Editing a minibinder against a bacterial class II aldolase/adducin domain protein

The target was a bacterial class II aldolase/adducin N-terminal domain-containing protein.

Target sequence: MLLERERRQVAEYGRMLLMEGLTKGTSGNLSVIDRNRQLVAIKPSAVEYLEALPEDVAVVDLEGRQVEGPWKPSSEMPMHLALYRERPDIGAVIHTHSPFATTFACLEREIPPVHYLVAIAGPQVPCVPYAPFGSDALAESAAEGIGCGKALLLAHHGLVTVGADMAEAFSVAQAVEFVAEIAWRVSCVAMPPVLSSEQLEDALRRMSGYGRSTRAGEEGS

Starting binder sequence: MSKEIKEELKSYLRDAFESLVDAKQFLKRNAGKVSVEDFYALKNLIDEMMEKIMDIFIEVRKAR

Structure prediction before any mutation:
């Protein structure tokens, strides 16, 4: 089948979103691009995460024309495609209605950087203005608002994360929801103290080096 | 199997899956109150149960 590997990732990570509590019911969607073919594997609109198989996943081109799959793509497809067109380095897109990130989306506020893990999402997690789901206006707003980052909030709607691959987009979604919950709890008792941009940049460098932490012996050799 | 029966079974399976997600989240929030060994043993068993529920959900979808 066309884009078999990418369609497997969509089905598998869709189930992982449910298993980790990042999505519920039929909410949310996700996609993976094959840059060589300029084709996108995207969640089908009619199939639940619990029962999605790779053959159910839709394949579309960057103009939104469906190339393969028995089900129509997610109604949020325009937003996914706009992000892929905006940033050539994006290889995967995840959109969720996870409750704590969505809480900040409903406040029309950025997630305050109260915890260092949010640094993997970029310098900030901005919130773009409300637009109707599935609309071109929402797609354009998301593409403009993502900037050089890996996460943004859609006002009164939810969270979008991106990555070079699905594993990165998923890790960002987990980190943003984790920090959003802490940020909400802190905000309930005080104006949240936040990390500076310098502290976030330092944390990101350390996490990047930590991912290669076995280099301790290499550095000493 | 009728469409109505399939949807009813799926409803029960969905509820069971959501309960296990809730149990997993509770375990994670209380990770400091359990041993590392018990935490991973319980988390892995909950994950296995969720995987089995998804297998059953797919079988219900395929049923004639």

Every structure, gain, loss and unchanged result described here was estimated by computation, not measured.

1. F17V and D22A together left predicted binding about the same. Binder F17, on the first helix, had rested against target L18, M19 and L50, whereas the smaller valine reached only L50. Binder F57 also lost contact with target E48, and position 22 had no lasting contact in either form. The large ring at 17 seemed dispensable in this pairing, but the starting sequence remained the best design so far.

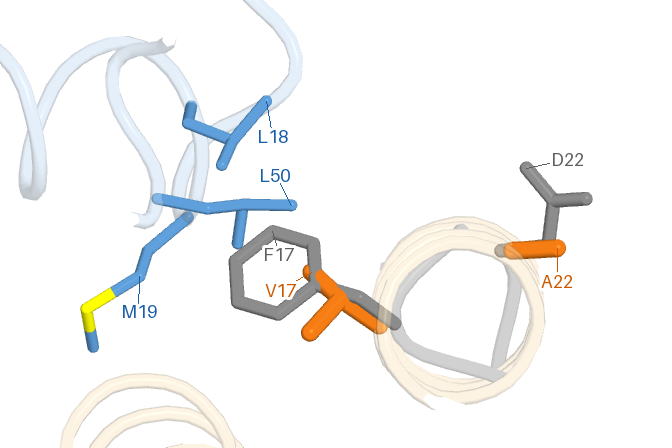
F17V and D22A with target L18, M19 and L50; in the close-ups, old side chains are gray, new ones orange and target residues blue. These views use one predicted model apiece and draw its polar contacts as dashes; the text goes by what most predictions agree on, which may be fewer bonds.

2. F57Y with K62S gave a much poorer predicted binder, and neither edit was kept. On the binder's second helix, F57 had lain against target E48, L50 and E51, while K62 had grazed target L53. The variant could not be placed reliably on the target. Tyrosine's added hydroxyl may have fitted badly, or the lysine may have mattered more than its faint contact suggested.

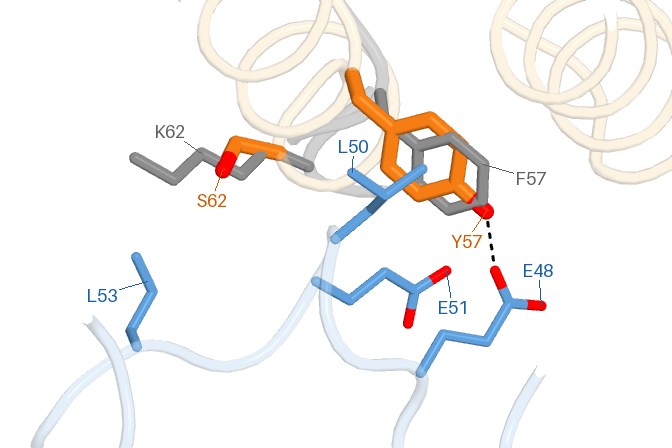
F57Y and K62S with target E48, L50, E51 and L53.

3. R29K and R61H were computed to be unfavorable and were dropped. Binder R61 had hydrogen-bonded to the backbone of target E51 and formed a salt bridge with target D56. Histidine, shorter and mostly uncharged, still touched that glutamate but made neither polar interaction. Binder position 29 lost a faint contact with target R185, and binder R14 and F57 lost packing against target L50 and E48, respectively. The missing R61 bonds were a plausible cause, though not an isolated one.

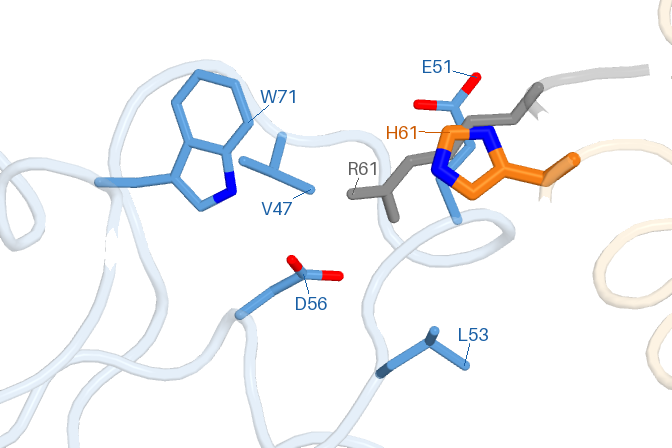
R61H with target V47, E51, L53, D56 and W71.

4. With R14L and E18N, the modelled interaction got far weaker, so both were discarded. Binder R14 had paired with target E48 and leaned on target L50, while binder E18 had only brushed target K24 and G25. No dependable bound arrangement emerged. Leucine cannot form a salt bridge, which suggested a need for positive charge at 14, although E18N could also have contributed.

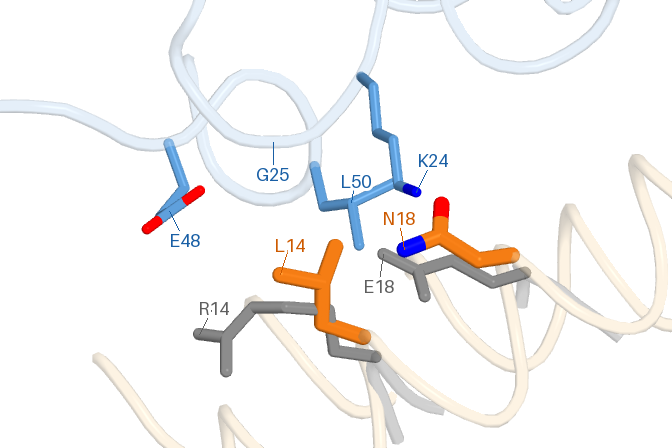
R14L and E18N with target K24, G25, E48 and L50.

5. N44D plus M54F produced a better predicted binder. At binder position 54, in the second helix, phenylalanine met the same target residues as methionine had: R15, M19 and L50. Its broad, rigid ring may have filled this largely nonpolar patch more snugly. Position 44 made no persistent contact before or after, though an indirect effect remained possible. Binder K24 lost its hydrogen bond to the target M19 backbone, yet this variant became the best design so far, carrying both edits forward.

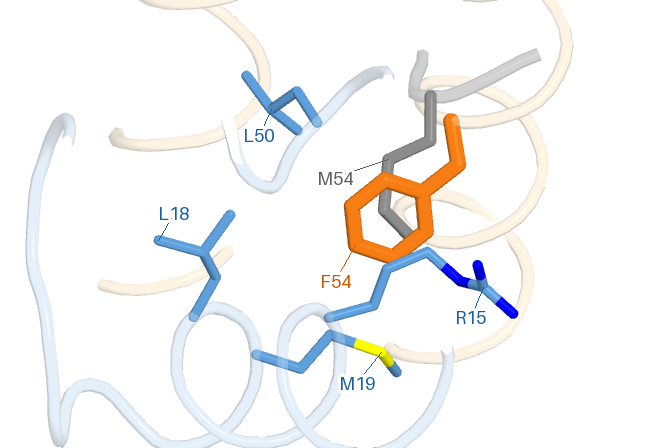
M54F with target R15, L18, M19 and L50.

6. Q25S and E51F had essentially no net effect on predicted affinity and were not adopted. Serine at binder position 25 gave up glutamine's hydrogen bond to the backbone of target E20. At binder position 51, phenylalanine touched target M19, as glutamate had. A nonpolar ring should suit methionine, so a gain there might have offset the lost bond, or both edits might have mattered little.

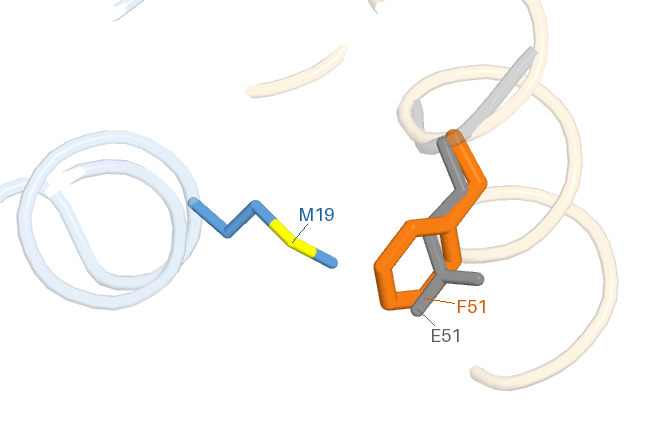
E51F with target M19.

7. R14K together with K28Y was expected to reduce affinity, and the pair was set aside. Binder K14 kept the salt bridge to target E48 and added one to target E51. Binder Y28 replaced lysine's salt bridge to target E20 with an uncharged hydrogen bond. Elsewhere, binder K24 regained its bond to the target M19 backbone, while binder F57 and I58 lost contact with target E48 and E51, respectively. The lost charge pairing and packing may have outweighed the new bonds.

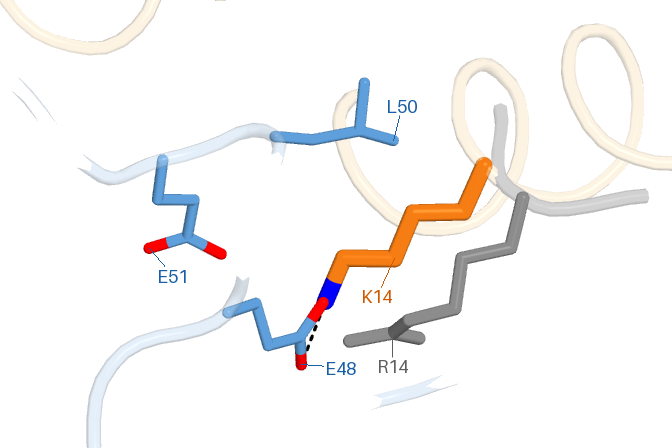
R14K with target E48, L50 and E51.

8. The modelled interaction weakened with K24R and K28R, and both lysines stayed. These residues on the binder's first helix had each formed a salt bridge with target E20. R24 preserved its bridge, but R28 made no sustained contact. Positive charge alone was apparently insufficient, perhaps because arginine's bulkier end fitted poorly when both positions carried it.

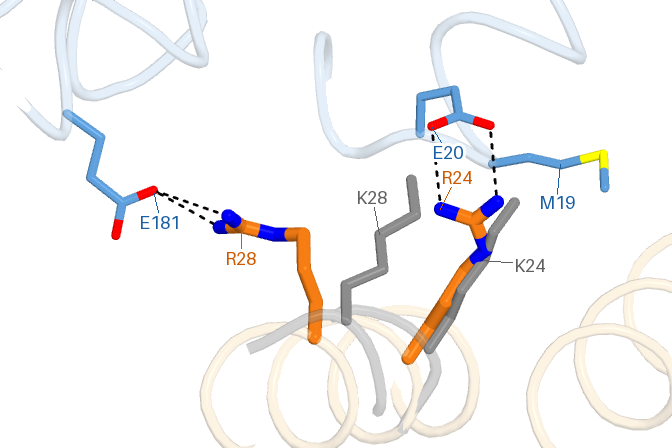
K24R and K28R with target M19, E20 and E181.

9. E18D and K24I made a far poorer predicted binder and were rejected. Isoleucine at binder position 24 lost the salt bridge to target E20 and found no replacement, as might be expected of a nonpolar group facing a carboxylate. Binder F57 also lost contact with target E48. Position 18 had no stable contact either way, but both variants that altered it had fared very badly, so E18D could not be assumed harmless.

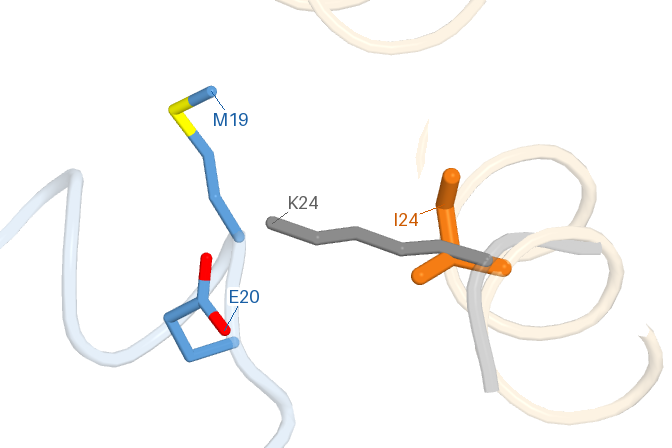
K24I with target M19 and E20.

10. M50K with F54L was computed to be strongly unfavorable, and neither was retained. Binder M50 had nestled against target M19, and binder F54 had covered target R15, M19 and L50. The variant had no trustworthy bound structure to inspect. Placing a charge beside target M19 while shrinking the neighboring side chain probably disrupted the hydrophobic center of the interface.

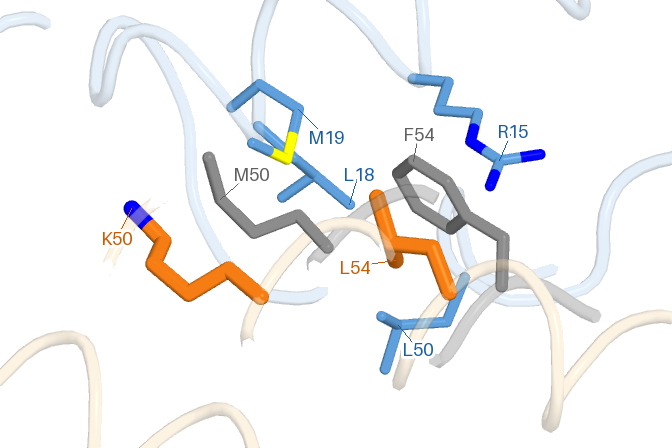
F54L and M50K with target R15, L18, M19 and L50.

11. E51W and I58V were expected to enhance affinity. Binder E51 had touched only target M19, whereas tryptophan spread across R15, M16 and M19 on the target helix. That reach, which phenylalanine had lacked in variant 6, offered a likely explanation. Binder V58 kept isoleucine's contact with target L53 but not with target E51, and binder F57 lost target E48. Both edits joined the best design so far, with their separate contributions unresolved.

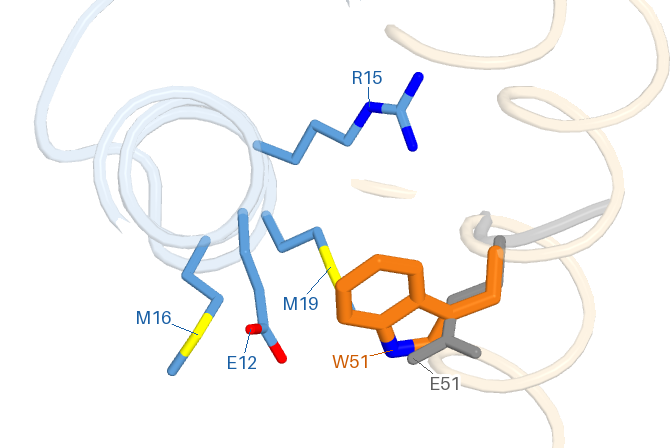
E51W with target E12, R15, M16 and M19.

12. V21T and K28H yielded a poorer predicted binder and went no further. Binder V21 had lightly touched target L18, M19 and G21, which the more polar threonine did not. Binder H28 lost the salt bridge to target E20, and binder K24 lost its bridge too. Binder F54 gained contact with target L18, and binder D47 no longer sat near the like-charged target E20, but these changes apparently did not compensate. As in variants 7 and 8, replacing K28 accompanied a decline.

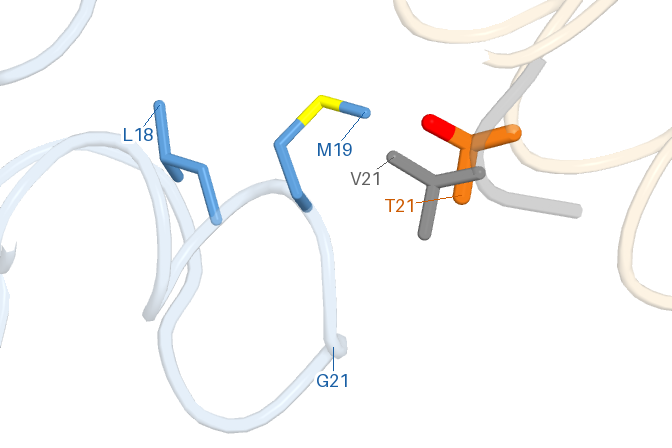
V21T with target L18, M19 and G21.

13. For F17V with W51V, the modelled interaction got weaker, and the best design so far stood. Binder V17 again kept target L50 while losing L18 and M19. Binder V51 kept target M19 but lost R15 and M16. Since F17V had been tolerated in variant 1, the missing tryptophan was the likelier cause, although shrinking both side chains may have uncovered too much of target M19.

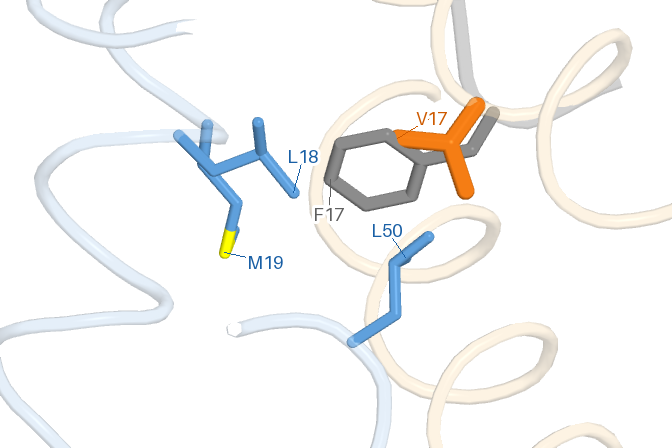
F17V with target L18, M19 and L50.

14. D47P and K62I were expected to reduce affinity sharply and were not carried forward. Binder D47 had lain against target M19, uncomfortably near the negative charge of target E20. Proline removed that repulsion but scarcely reached M19, and binder I62 lost lysine's slight contact with target L53. These small contact changes hardly explained so large a drop. Proline, which lacks a backbone NH, may have distorted the second helix, though K62 had also been replaced in the sharp decline of variant 2.

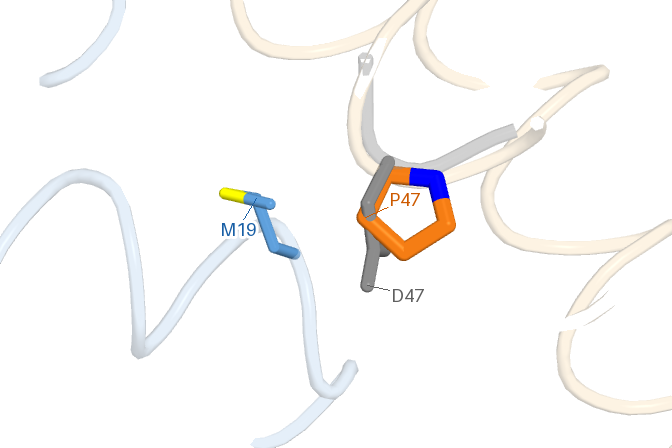
D47P with target M19.

15. W51F and F57S were computed to be roughly neutral, so the best design so far was unchanged. Binder F51 retained target M19 but lost R15 and M16. Binder S57, despite its small size, still contacted target L50 and E51, and binder D47 no longer lay close to target E20. The ring at 57 thus appeared unnecessary, and removing it might have balanced a loss at 51.

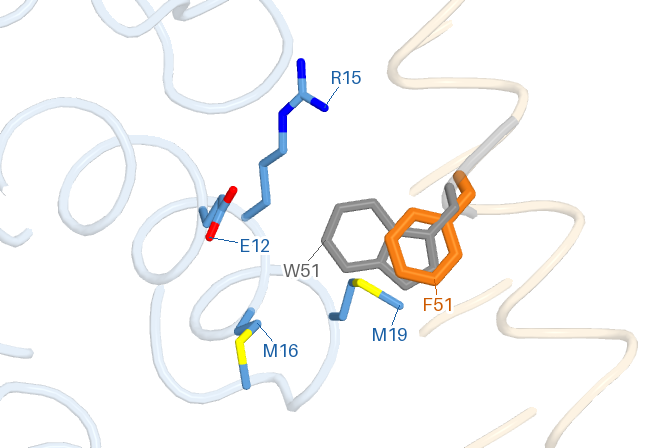
W51F with target E12, R15, M16 and M19.

16. With F17V and F57A, the modelled interaction got stronger, and both edits were kept. Binder V17 lost target L18 and M19 and only skimmed L50, while binder A57 preserved the contacts with target L50 and E51. Binder V21 now sat against target M19, and binder F54 reached target L18. Removing both rings may have let the helices settle closer to the target. F17V had not accompanied a gain before, which pointed to F57A or to the combination.

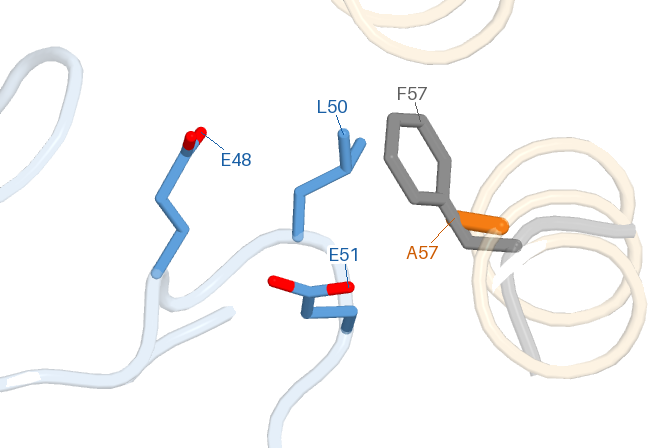
F57A with target E48, L50 and E51.

Variant 16 was the best design overall, a far better predicted binder than the start, with a confidently modelled interface. It carried F17V, N44D, E51W, M54F, F57A and I58V.

Final binder sequence: MSKEIKEELKSYLRDAVESLVDAKQFLKRNAGKVSVEDFYALKDLIDEMMWKIFDIAVEVRKAR

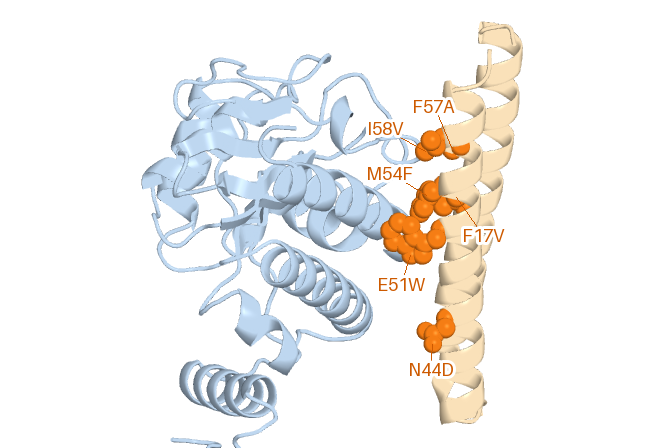
The final complex, with the target pale blue, the binder pale orange and side chains that differ from the start shown as orange spheres.

The predictions favored nonpolar coverage of target M19 and its surroundings. Binder W51 spanned target E12, R15, M16 and M19, and binder F54 covered target R15, L18, M19 and L50, with binder V21 and M50 also closing around M19. Large aromatics suited binder positions 51 and 54, while small side chains suited 17 and 57 in combination, and valine sufficed at 58.

Around this center, the predictions favored positive side chains facing the target's acidic residues: binder K10 with target E51, R14 with target E48, K24 and K28 with target E20, and R61 with target D56 and the E51 backbone. They disfavored variants that removed these charges, replaced K28 even with arginine, put lysine at 50 with leucine at 54, or introduced tyrosine at 57 or proline at 47. Changes to binder E18 and K62 also warranted caution despite their sparse contacts. Because edits always came in pairs, each single-position preference remained an inference.